The target is an mRNA interferase from the Patescibacteria group.

Target sequence: MKPGDIWIVHIPELGTHEQSGVRPAVIVASVTKTIVTIIPCTSNKAALRFPFTLSITPTEKNGLTSTSIALIFHIRAIDTSLLKKKAGELSKKDFASIKKEARKLIG

Starting minibinder sequence: HNPVQMKKDALKAIKKLKKQVIRLVIETYGYNKKKLSIVRKEFDRVYKVLKKADPKDIKRVYLEAIIYLVLVLALYFDFDVVDKAKALMN

This is the structural model for those sequences.
């Protein structure tokens, strides 16, 4: 599991209207053996109305099946047990864009 | 297991880690003013948070501090530098 990987994660707090809270997430950094910082994604393009969001186009390498919106303002640390399956890897360009936008949150 | 002593140890650990990460940044990037400023600023912020923390909360607050510092490093520095810095945190 490396920075820029895409994993399918289960996040109960976000998931009640998407049946299970299962969604793609971008790996930002592993912190410990059991803690990882992630940015969750949604398929709801209306999220782009908010700051700290970026659209990610599917590629063969990133494993996304449809346009996904990185919810950068939802960046959070989670238990690694919530990581279900590796979907793929972001391009260096897409991950760099996400990091650049995330830096604005730190300020 | 004395919470007051644990807090003193946590504050000492953050000070030591700050010096080690500064050295790592200099070794990797040279005297890069912006990168060094990020490290100094964010470690000082974490130190202040730990200093104000209730001693009985110190293990939890220290973990939160490490999560925050790893995020800052991951956003501003190359992966191999972040990986080396994380090794120093153990």
């Amino acid at each position: 599991m490396k920075p820029g990987d895409i994993w399918i994660v289960h996040i109960p707090e976000l998931g009640t209207h998407e049946q299970s809270g299962v969604r793609p997430a971008v790996i930002v950094a592993s912190v410990t053996k059991t803690i990882v910082t992630i940015i969750p994604c949604t398929s709801n393009k209306a999220a782009l109305r908010f700051p700290f969001t970026l659209s990610i186009t599917p590629t063969e390498k990133n494993g996304l099946t449809s346009t996904s919106i990185a919810l950068i303002f939802h960046i959070r640390a989670i238990d690694t047990s919530l990581l279900k399956k590796k979907a793929g890897e972001l391009s260096k360009k897409d991950f760099a864009s996400i990091k650049k936008e995330a830096r604005k949150l730190i300020g | 297991h004395n919470p007051v002593q644990m807090k003193k140890d946590a504050l000492k650990a953050i000070k030591k880690l700050k010096k080690q990460v500064i050295r790592l940044v200099i070794e990797t990037y040279g005297y890069n003013k912006k990168k060094l400023s990020i490290v100094r600023k964010e470690f000082d912020r974490v130190y202040k948070v730990l200093k104000k923390a209730d001693p009985k909360d110190i293990k939890r607050v220290y973990l939160e501090a490490i999560i925050y510092l790893v995020l800052v490093l991951a956003l501003y520095f190359d992966f191999d530098v972040v990986d080396k810095a994380k090794a120093l945190m153990n």

However plausible they seem, the structures and binding effects described here are computed predictions, not measurements.

## Candidate 1: I67W and V70M

All told, the I67W and V70M variant is predicted to bind the target far more weakly than the starting design. In the binder's third helix, Ile67 rests against target Val31, Ile35 and Ala77, while Val70 also meets target Val31. The variant cannot be placed reliably on the target. Bulkier side chains may crowd these target strands, though the paired swaps leave the cause unresolved. The starting design remains the current lead.

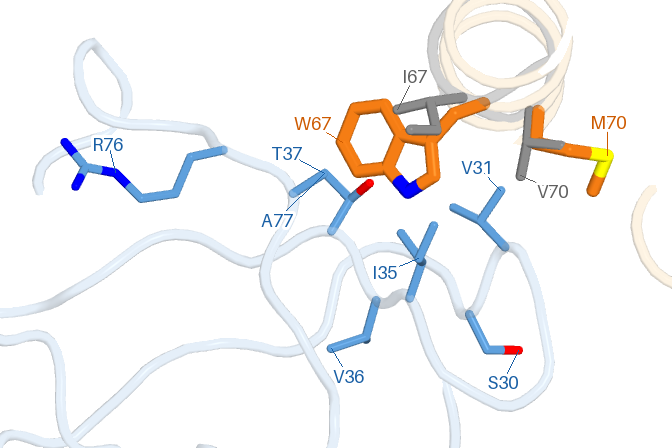
I67W and V70M laid onto the earlier pose near target Val31, Ile35 and Ala77, with old side chains gray, new ones orange and target residues blue. Here and below, any dashes link polar atoms that lie close in one sampled model; the description keeps to bonds found in a majority of the models.

## Candidate 2: L75F

The predicted effect of L75F on binding is strongly negative. Binder Leu75, also in helix 3, nestles against Lys99, Ala102, Arg103 and Ile106 on a target helix, and its backbone hydrogen-bonds to that arginine. With phenylalanine, no dependable arrangement of the complex emerges. Both side chains are hydrophobic, which suggests that this site also selects for size and shape.

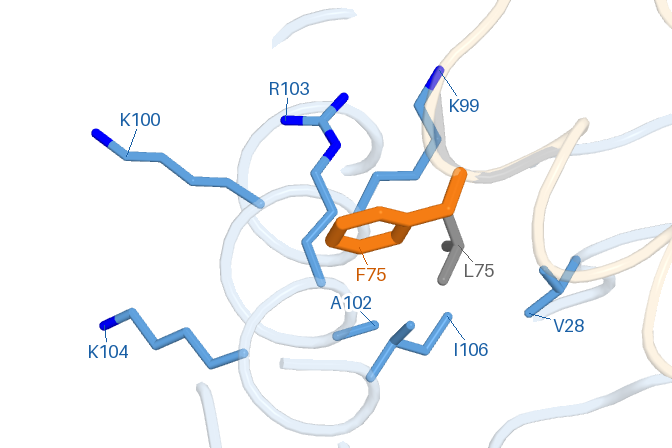
L75F laid onto the earlier pose beside target Lys99, Ala102, Arg103 and Ile106.

## Candidate 3: T28S

For T28S, computed binding to the target is about steady. Binder Thr28 sits in helix 1 and makes no lasting contact with the target, nor does the serine that replaces it. Losing a methyl group away from the interface seems to matter little, and the swap is not kept.

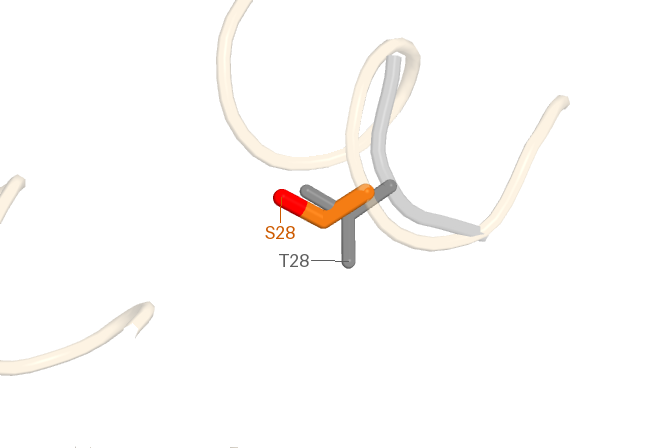
T28S, with no target residue near enough to be drawn.

## Candidate 4: E42N

Our calculations indicate that E42N favors complex formation with the target. Glu42, in the binder's second helix, only grazes target Ile106, and asparagine does the same, so the contacts do not explain the gain. One possibility is that this spot suits a side chain that is polar but uncharged. The candidate becomes the current lead, carrying Asn42 forward.

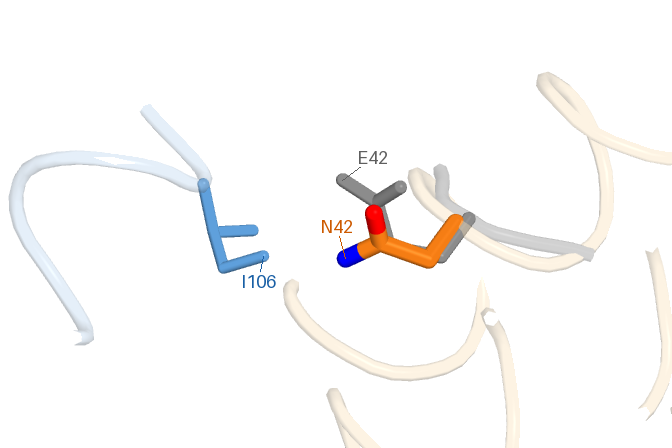
E42N beside target Ile106.

## Candidate 5: L75D

The L75D variant's affinity for the target is estimated to be far lower than that of the current lead. Binder Leu75 lies among target Lys99, Ala102, Arg103 and Ile106, whereas the aspartate variant finds no convincing position. The nearby positive charges might seem to invite an acid, but lysine and arginine also have long hydrocarbon stems. Leucine probably uses that nonpolar surface, where burying a carboxylate would be costly.

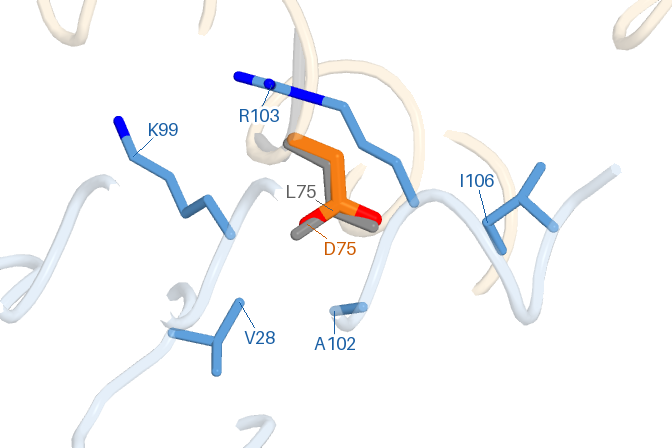
L75D superimposed on the earlier pose, with target Lys99, Ala102, Arg103 and Ile106.

## Candidate 6: R45A and L71D

With R45A and L71D, the design is predicted to rank far below the current lead as a binder. Binder Arg45, in helix 2, hydrogen-bonds to the backbone of target Ile106, while binder Leu71, in helix 3, presses against target Ile75 and Ile106. The variant yields no trustworthy complex. Alanine cannot supply the side-chain hydrogen bond, and aspartate brings charge to a hydrophobic patch, so either swap or both could be responsible.

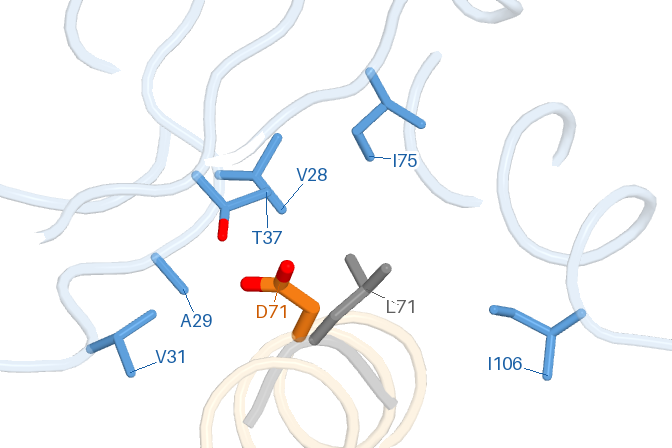
L71D laid onto the earlier pose near target Val31, Ile75 and Ile106.

## Candidate 7: V70N and A74S

Overall, the V70N and A74S variant is expected to bind much more weakly than the current lead. Binder Asn70 keeps valine's contact with target Val31. One helical turn along, binder Ala74 only brushes target Val28, Ala29 and Lys99, and its serine replacement settles against Ala29. Elsewhere, binder Lys86 loses its hydrogen bond to the backbone of target Ser30. The swaps may shift how the binder sits, although their effects cannot be separated.

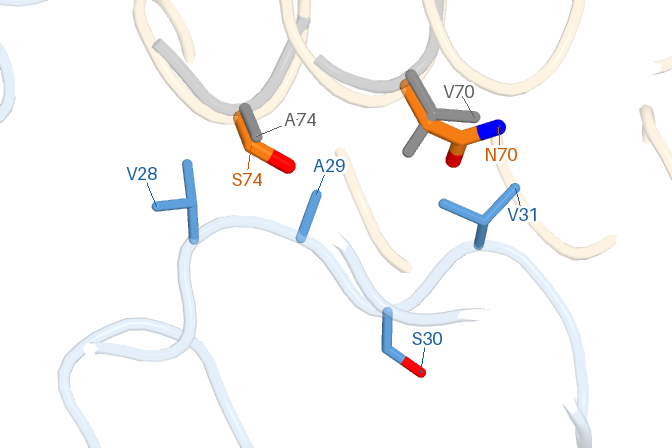
V70N and A74S facing target Val28, Ala29, Ser30 and Val31.

## Candidate 8: K86L

The modelled effect of K86L on binding is sharply negative. Lys86 reaches from the binder's fourth helix to hydrogen-bond with the backbone of target Ser30. Leucine has no side-chain donor and leans on target Val31 instead. The new hydrophobic contact apparently does not make up for the polar link, which may help hold this part of the binder in place.

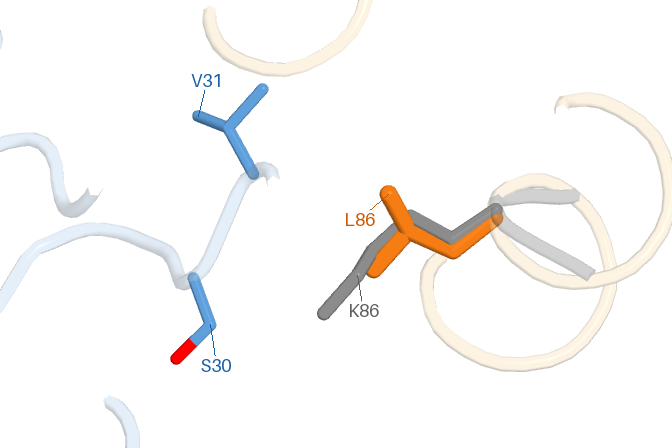
K86L next to target Ser30 and Val31.

## Candidate 9: L75R

For L75R, predicted binding to the target is much lower. Binder Leu75 fits against target Lys99, Ala102, Arg103 and Ile106, but with arginine the binder's placement becomes uncertain. A long, positive side chain is probably both a poor fit for the space and an unfavorable neighbor for the target's own lysine and arginine.

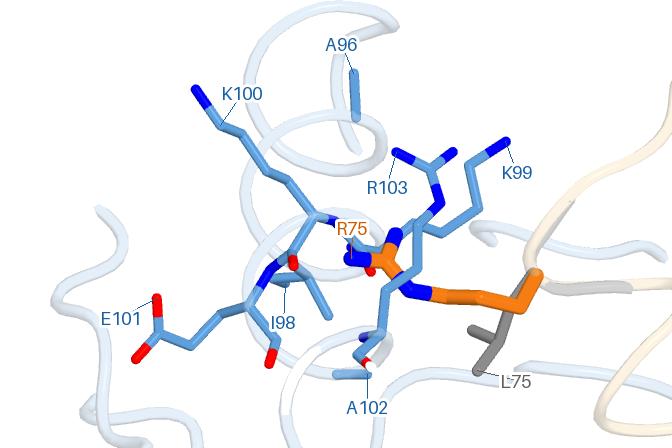
L75R overlaid on the earlier pose near target Lys99, Ala102 and Arg103.

## Candidate 10: I67L and L75Q

Our calculations indicate that I67L and L75Q together strongly disfavor complex formation. In the current lead, binder Ile67 touches target Ile35 and Ala77, and binder Leu75 sits against the target helix around Ala102. No reliable bound structure is found for the variant. Polar glutamine is the likelier cause, given the other swaps at position 75, but the altered branching at position 67 is not tested alone.

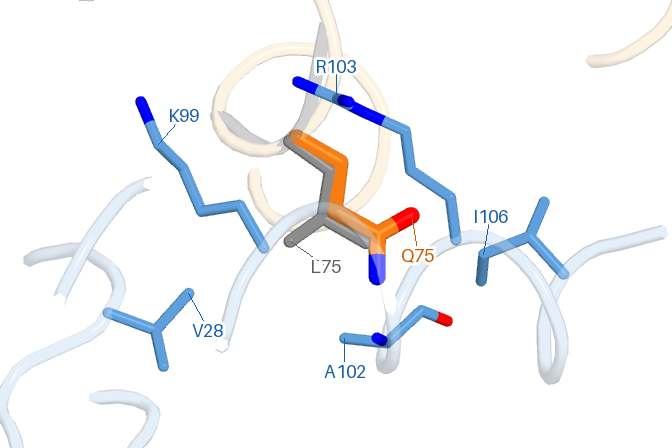
L75Q laid onto the earlier pose among target Lys99, Ala102, Arg103 and Ile106.

## Candidate 11: R45Q and F79Y

The affinity of the R45Q and F79Y variant is estimated to be lower than that of the current lead. Binder Arg45 bonds to the backbone of target Ile106, whereas the shorter glutamine makes no persistent contact. In binder helix 4, Tyr79 rests on target Pro3 just as Phe79 does. The missing hydrogen bond is the more obvious explanation, though the added hydroxyl could contribute.

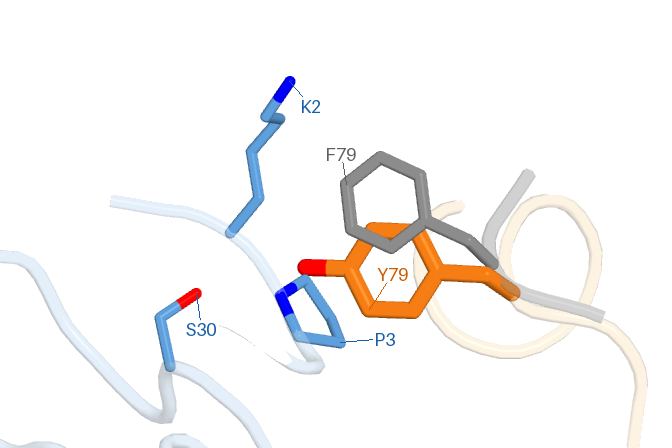
F79Y near target Lys2, Pro3 and Ser30.

## Candidate 12: F79M

With F79M, the design is expected to rank roughly alongside the current lead as a binder. Methionine takes over the contact between binder Phe79 and target Pro3, suggesting that an aromatic ring is unnecessary here. With no clear gain, the current lead keeps its phenylalanine.

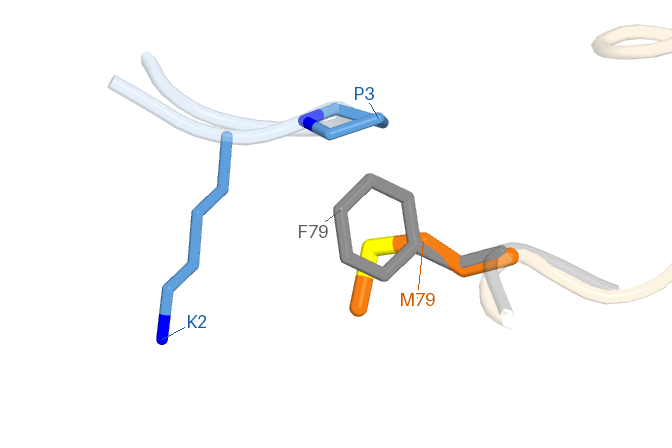
F79M beside target Lys2 and Pro3.

## Candidate 13: V70T

All told, the V70T variant is predicted to bind the target more strongly. Binder Val70 and its threonine replacement both lie against target Val31, so the contacts leave the gain unexplained. Threonine preserves valine's compact, branched shape while exchanging a methyl for a hydroxyl. It may therefore add polarity without disturbing the fit, whereas the methionine and asparagine tried in paired swaps both alter the shape. Thr70 joins Asn42 in the current lead.

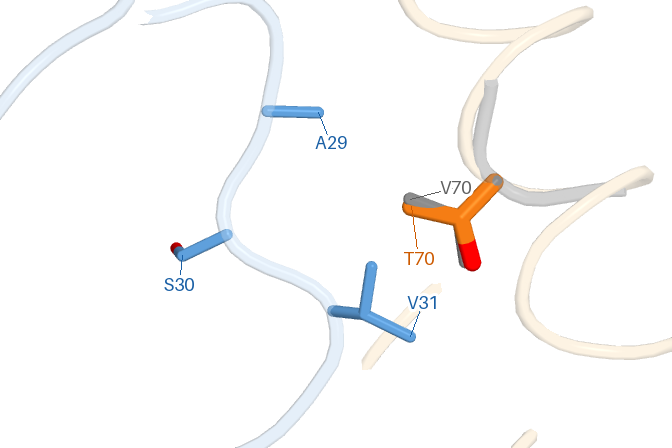
V70T alongside target Ala29, Ser30 and Val31.

## Candidate 14: N42L

The computed effect of N42L on binding is strongly negative. Binder Asn42 skims target Ile106, while leucine has no stable target contact. Nearby, binder Lys41 and Arg45 lose their hydrogen bonds to the backbones of target Gly107 and Ile106, respectively. Position 42 thus seems to influence how its neighbors meet the end of the target chain, and being uncharged is apparently not enough. Asn42 stays.

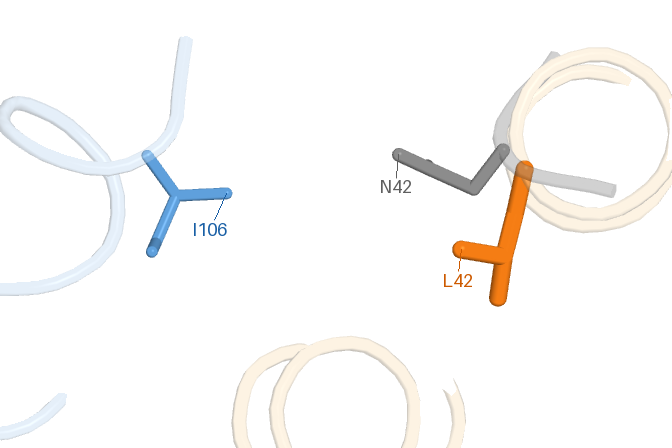
N42L near target Ile106.

## Candidate 15: K34E and F79D

For K34E with F79D, predicted binding to the target is higher. Binder position 34, in helix 2, has no sustained target contact as either lysine or glutamate. Binder Asp79 only just reaches target Pro3, where phenylalanine makes fuller contact. These contacts do not account for the improvement. Both swaps make the binder more negative, which might suit the target's basic residues, but neither can be credited alone. Both pass into the current lead.

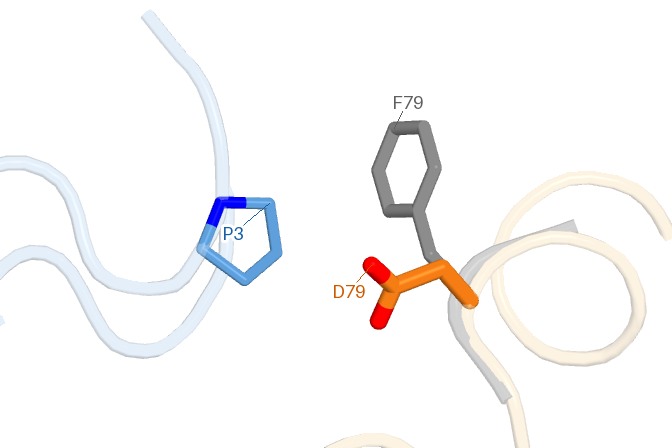
F79D next to target Pro3.

## Candidate 16: Y76D

Our calculations indicate that Y76D heavily disfavors complex formation with the target. Tyr76, in binder helix 3, lies against target Arg103. Aspartate keeps that contact and adds a salt bridge, yet binder Lys41 and Arg45 lose their hydrogen bonds to the target backbone at Gly107 and Ile106. The larger tyrosine may support a geometry that lets helix 2 reach the target, something a local charge pair does not replace. The swap is dropped.

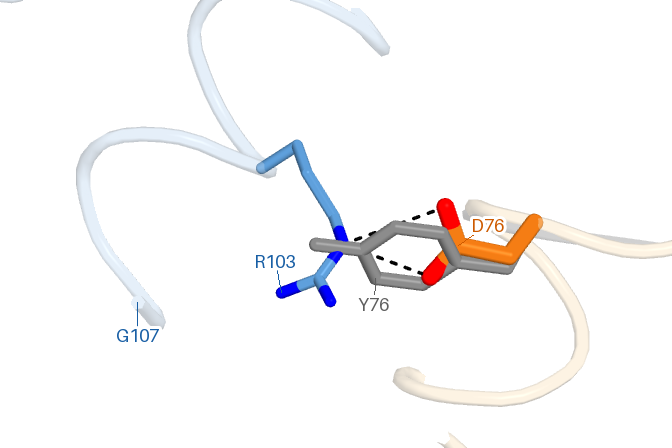
Y76D with target Arg103 and Gly107.

## The final design and what the target favors

The best design is candidate 15, which carries K34E, E42N, V70T and F79D. It is predicted to bind far better than the starting design, and its interface is modelled with confidence.

Final sequence: HNPVQMKKDALKAIKKLKKQVIRLVIETYGYNKEKLSIVRKNFDRVYKVLKKADPKDIKRVYLEAIIYLTLVLALYFDDDVVDKAKALMN

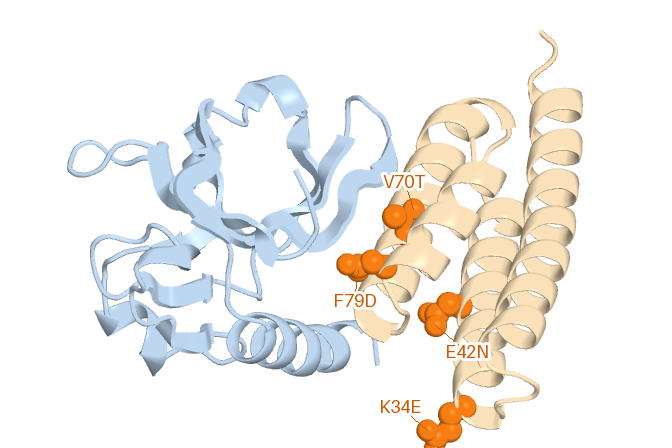
The whole final complex, with the target pale blue, the binder pale orange and side chains that differ from the start as orange spheres.

The predictions favor a binder whose third helix presents medium-sized aliphatic side chains. Binder Leu63 and Ile67 cover the target strands around Ile35, Leu71 meets target Ile75, and Val72 meets target Ile106. Leucine is clearly preferred at binder position 75, against the target helix, with tyrosine beside it at 76 and compact threonine at 70.

Around this core, the predictions favor long hydrogen-bond donors that reach the target's backbone: binder Lys41, Arg45 and Lys86 pair with target Gly107, Ile106 and Ser30, respectively. Neutral, polar asparagine does best among the residues tried at binder position 42. Position 79 needs no ring, and acids at 34 and 79 are favored as a pair.

The predictions argue against aromatic or charged residues at binder position 75 and, less certainly because the swaps were paired, against extra bulk at 67 and 70 or charge at 71. They also discourage gaining a hydrophobic contact or salt bridge at the expense of hydrogen bonds to the target's backbone.